# Side-chain recognition between a minibinder and FabZ

A protein surface that mixes charged and nonpolar groups poses a problem of compensation: a partner must displace water from it, yet repay the polar groups for the hydration they lose. The site considered here, formed mostly of β-strands, belongs to 3-hydroxyacyl-[acyl-carrier-protein] dehydratase FabZ, an enzyme of bacterial fatty acid synthesis.

Target sequence: MANSLNSIEICEIMDLLPHRYPFLLVDRVTDYEVEKSISAYKNITINEPCFTGHFPGQPIFPGVLILEALAQAAGVLGFKSMGASDKLYLFAGVDKARFKRPVVPGDRLQLDVEIIKERRGIWKFSGIASVDGDEVCVAEFMCAMRDM

Starting minibinder, 83 residues: SQEEMNRALARYFRGELRELLAKIDRARRAGRTVAELADDAEAAVAFASLVWEHSGDERYARLGHRLNRRYGVPLRSAPELRR

The predicted pose of the binder on its target:
């Protein structure tokens, strides 16, 4: 339906974020609006390395990795919004995290992040992760972002 | 080295934290309310968390906790994040 979007494919995501396998958790950005919001996703497959231990016989994508995926989407938004080439981006805290449903292999984890506010280089975000339109995780989190 | 980077980051964030806490203290003595200071206090909590993470100095974890109690601003709060 929407066909006029600011999408970002994996190679550019890898240029924007320092994260790599197995810690890079954003597959594609489907849209973003600088200084405002980003929509992205990660496909959750049986091949995720975390499933070797979480949990044997019952693969469930860990909640901390859902939060990390939201933070990485926020990082893409931050780097696109700042326009700087030498950026510092550090996770500073999380609040109001709620995990509503398990995420399993076969799920497409939708990541939606909005900027709430900024003060002195500390940025606060609202993040919602969903699968098939159902919220699986909601959180607010803070990052330090600055141009070096 | 990574140790040198950590020390530099801790020093930088400690400076930001010190300046912001002084601003909050002056404003509070001048009659500003807790609600009026909440955004600055929230930024101070984030700076304290960053100093703690890059220095290992637990005084800054405790400072973050005190700011949370006084101003009602969140700290690193999610037990789910730690586990």

None of these binders was made or assayed, and all structures and binding effects were computed. Each mutant was built from and compared with the best design so far, called the reference. The first reference, the starting design, could not be placed reliably on FabZ.

## 1. R76E

Predicted binding strength for the R76E mutant was lower than for the reference. The substitution reversed a charge in a binder loop, but neither design had a trustworthy bound arrangement, so contacts could not explain the loss. Arginine was retained.

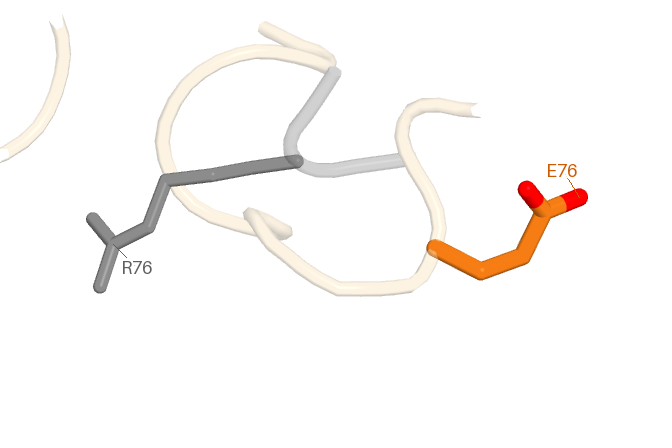
R76E, with the earlier binder laid onto the new pose, the old side chain gray and the new orange; target residues, elsewhere blue, are too distant to appear. Here and below, any dashes link polar atoms that lie close in one sampled model; the text follows the consensus of the predictions, so the two can differ.

## 2. P74T

Introducing P74T was expected to make binding tighter. With proline in this loop the binder's placement had been uncertain; threonine formed a hydrogen bond to target D95. Its hydroxyl offers the carboxylate a donor that proline lacks, although freeing the backbone from the proline ring may also have helped. This mutant became the reference.

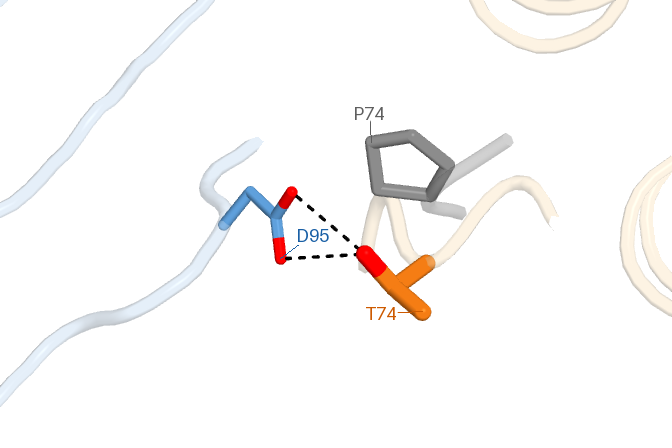
P74T beside target D95.

## 3. T74Y

In the calculations, T74Y was predicted to weaken binding. The hydrogen bond to target D95 disappeared, and tyrosine only grazed target V94 and D95. Tyrosine also bears a hydroxyl, but probably held it too far from the backbone to serve the same partner. Threonine stayed.

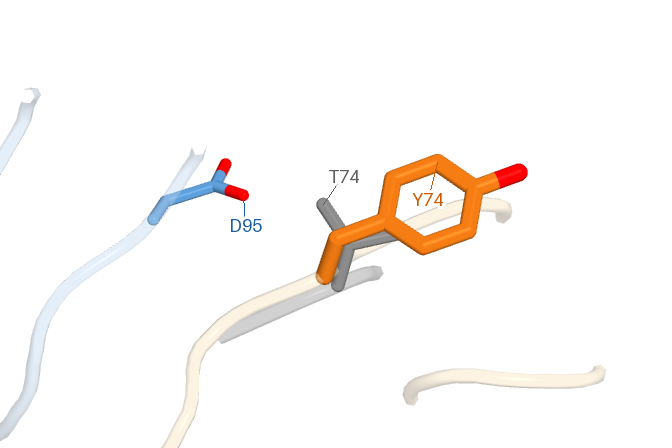
T74Y with target D95.

## 4. A43K

With A43K present, the binder's modelled hold loosened greatly. Alanine in helix 2 had lightly touched target R119 and I122, whereas the lysine mutant had no dependable placement. A long cation was presumably ill suited to a space between an arginine and a hydrocarbon side chain. The substitution was discarded.

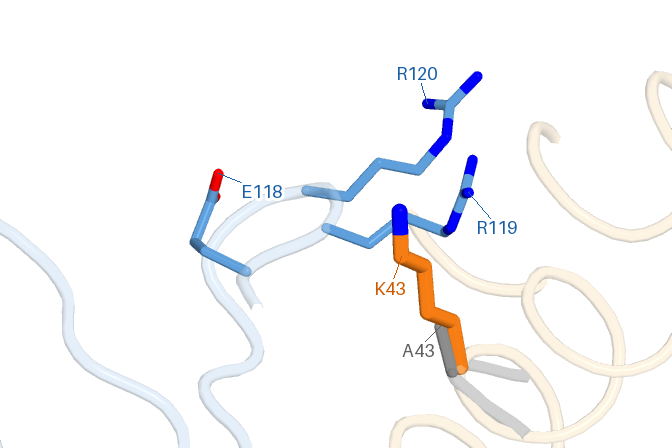
A43K laid onto the reference pose, with target E118, R119 and R120.

## 5. D39T

With D39T, the binder was predicted to grip FabZ far worse. Aspartate in helix 2 had formed salt bridges with target K117 and R119, and after its replacement the binding geometry became uncertain. Threonine both removes the charge and branches close to the backbone, which helices tend to disfavor; this mutant could not separate the two effects. Aspartate was kept.

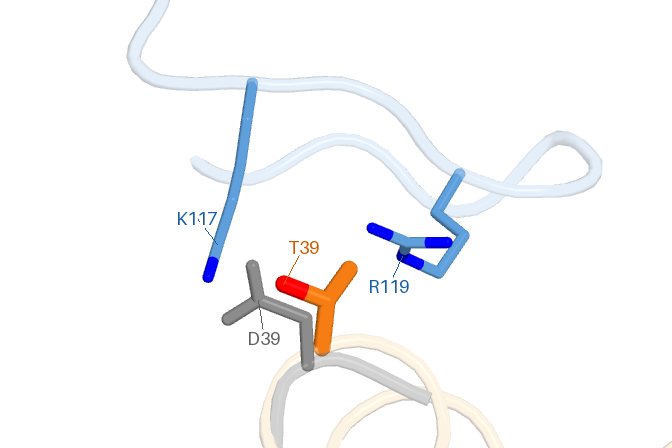
D39T laid onto the reference pose, with target K117 and R119.

## 6. R76W

After R76W, the binder showed a loss in computed affinity relative to the reference. Both residues made a main-chain hydrogen bond with the backbone of target V94, so that contact did not account for the difference. Arginine, now preferred over both glutamate and tryptophan, remained.

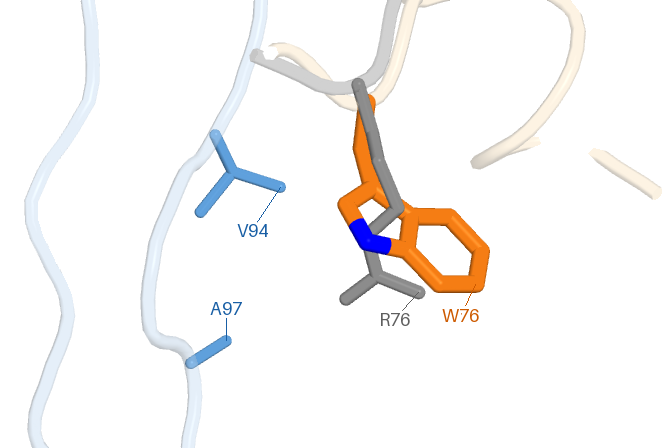
R76W with target V94 and A97.

## 7. Y12E, D39Y and E42K

Modelled binding strength for the mutant combining Y12E, D39Y and E42K was far lower than for the reference, and no reliable complex emerged. Previously, binder Y12 in helix 1 had rested on target R146, and binder D39 had paired with target K117 and R119. Binder E42 in helix 2, although near the like charge of target D95, had bridged to target K117 and K124 and lain against K124 and M142.

Removing acids from beside these basic groups while adding a lysine plausibly turned attraction into repulsion, but no substitution could be blamed individually. None was kept.

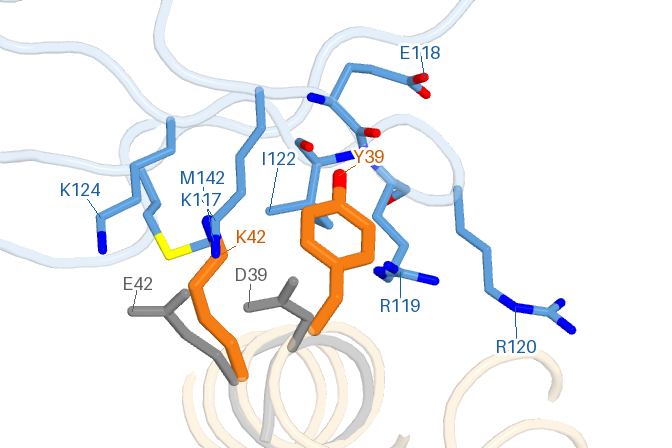
E42K and D39Y laid onto the reference pose, amid target residues including K117, R119, K124 and M142.

## 8. F47E

Introducing F47E was expected to make binding much weaker. The phenyl ring, projecting from helix 2, had lain against target R120 and I122; with glutamate, the binder's position was unresolved. An acid near arginine might look attractive, but this position apparently needed nonpolar surface to cover the isoleucine and the arginine's hydrocarbon stem. Phenylalanine stayed.

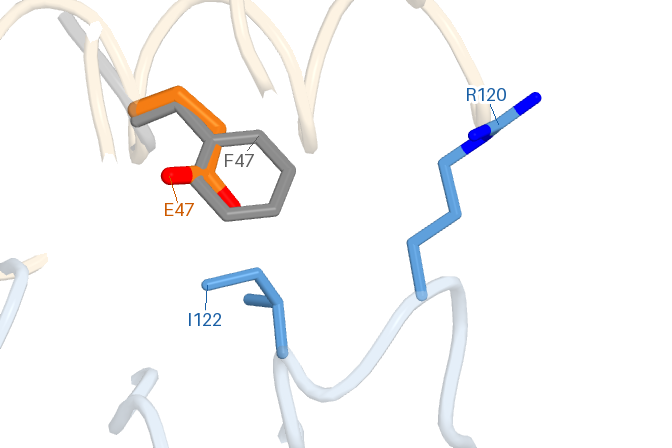
F47E laid onto the reference pose, with target R120 and I122.

## 9. K23E

The calculations predicted that K23E would strengthen binding. Lysine in helix 1 had placed a positive charge near target R119, whereas glutamate formed salt bridges with target R119 and R120. Exchanging repulsion for attraction was the likely source of the gain. The new reference carried K23E together with P74T.

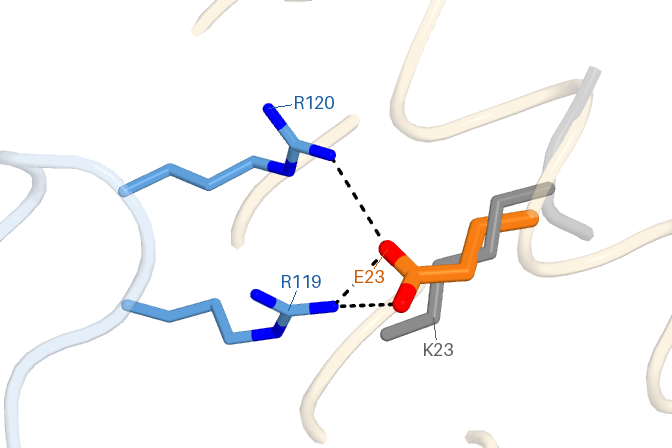
K23E with target R119 and R120.

## 10. A8K, L20R and H54F

With A8K, L20R and H54F present, the predicted hold loosened sharply. Binder position 8 made no lasting contact either way, and position 54 lay against target L90 as either histidine or phenylalanine. At position 20 in helix 1, arginine preserved leucine's packing against target R120 but brought a like charge beside it.

Target R120 also lost its salt bridge with binder E16 and its contact with binder F47. That made L20R the likeliest cause, though it was not examined alone. The reference was unchanged.

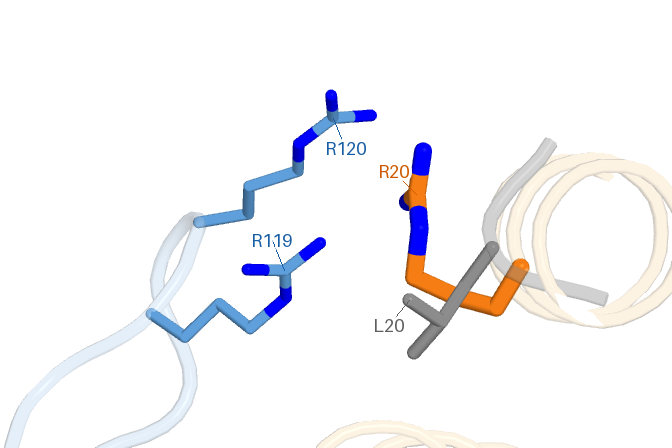
L20R with target R119 and R120.

## 11. A43V

With A43V, the binder gripped the target better in the model. Alanine in the current reference rested against target R119; valine kept that contact and reached target I122 as well. A compact, uncharged enlargement seemed to fill space where the long, charged lysine had been unwelcome. A43V was carried forward.

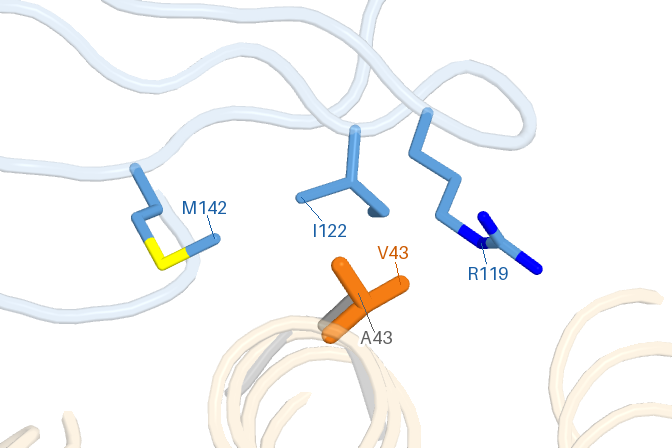
A43V with target R119, I122 and M142.

## 12. M5E, T74S and S77L

After M5E, T74S and S77L, the binder showed a gain in predicted affinity over the reference. The substituted positions themselves revealed little: position 5 still lacked a persistent contact, serine preserved threonine's hydrogen bond to target D95, and loop position 77 still only brushed target A92 and G93.

Nearby, however, binder A78 gained packing and a backbone-to-backbone hydrogen bond with target A92. The loop may have settled more closely along the target strand, although no single substitution could be credited. All three entered the reference.

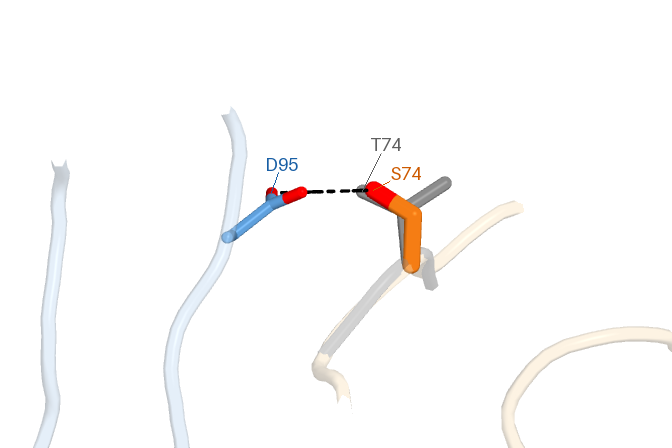
T74S beside target D95.

## 13. H54G

Computed binding strength for the H54G mutant was about level with the reference. Histidine in helix 2 had covered target L90, while glycine made no sustained contact. Packing of binder L9 against target L90, and of binder D40 against target R119, also lapsed. These contacts evidently contributed little or were compensated. The reference kept histidine.

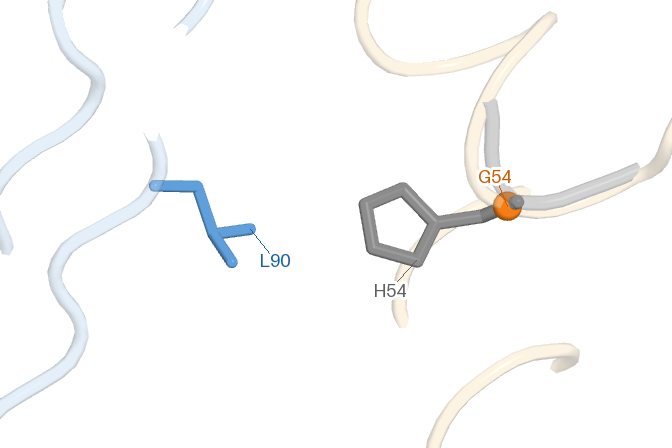
H54G with target L90.

## 14. A8R, V43T and E53M

Introducing A8R, V43T and E53M was expected to make little difference to binding. Arginine at position 8 skimmed target M148, where alanine had had no regular partner, and position 53 remained in marginal contact with target F91. Valine 43 of the binder had lain against target I122; threonine touched both I122 and R119. Binder L9 lost its packing with target L90.

Threonine resembles valine in shape, consistent with a preference for compact residues here, though offsetting effects could not be excluded. None was adopted.

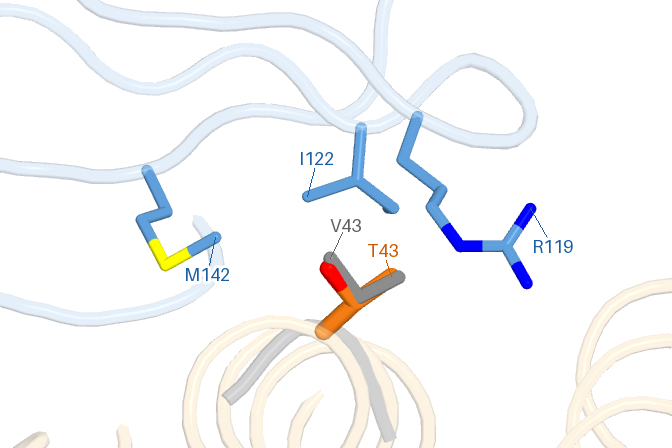
V43T with target R119, I122 and M142.

## 15. D39N

In the calculations, D39N was predicted to leave binding essentially unchanged. Aspartate's packing and salt bridge with target K117 gave way to a hydrogen bond to the same lysine. Charge therefore seemed dispensable here, provided a similarly shaped polar group remained. The earlier D39T loss may have reflected shape, although that mutant had a different background. Aspartate was retained.

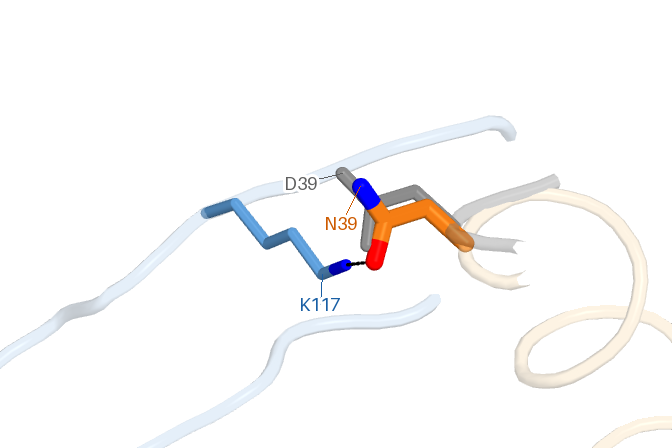
D39N beside target K117.

## 16. L50F

After L50F, the binder showed a loss in modelled affinity. Leucine in helix 2 had contacted target L90 and A92. Phenylalanine additionally reached target F91 and A144, and binder V43 gained contact with target R119 and R120.

However, binder F13 lost its packing against target A144, and binder E16 and E19 lost their salt bridges to target R120. The larger ring may have displaced helix 1, costing more than it gained locally. Leucine stayed.

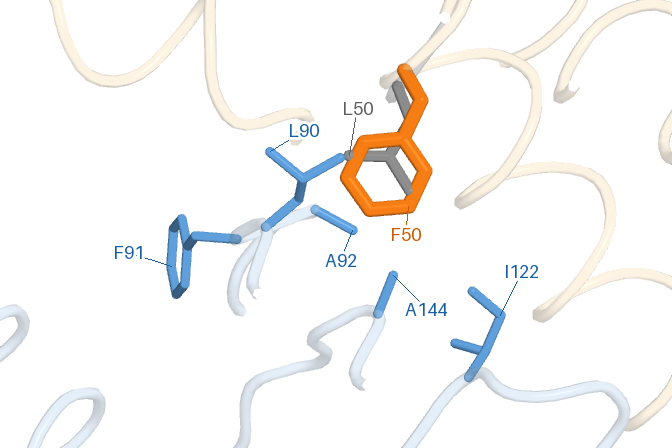
L50F with target L90, F91, A92, I122 and A144.

## The resulting design and the site's preferences

The best design was mutant 12, which differed from the start by M5E, K23E, A43V, P74S and S77L. It was predicted to bind far better than the start, through a confidently modelled interface.

Final sequence: SQEEENRALARYFRGELRELLAEIDRARRAGRTVAELADDAEVAVAFASLVWEHSGDERYARLGHRLNRRYGVSLRLAPELRR

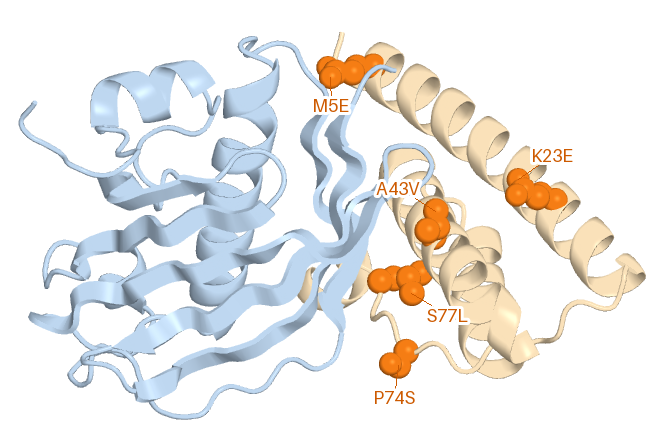
The final complex, with FabZ pale blue, the binder pale orange and side chains that differ from the start as orange spheres.

The predictions favored acidic side chains facing the target's basic patch. Binder E16, E19 and E23 paired with target R120, binder E23 and D40 with target R119, and binder E42 with target K117 and K124. Binder position 39 accepted aspartate or asparagine opposite target K117.

Beside these charges, they favored nonpolar groups of fitted size: valine at binder position 43 and phenylalanine at 47 against target I122, and leucine at 50 against target L90 and A92. Along the strand, they favored serine or threonine at binder position 74 facing target D95, with backbone hydrogen bonds from binder R76 and A78 to target V94 and A92, respectively.

The predictions disfavored cations near target R119 and R120 and, on the binder, an acid at 47, threonine at 39, glutamate or tryptophan at 76, and aromatic bulk at 50 or 74. Added contact was not enough when it came at the expense of existing packing and salt bridges.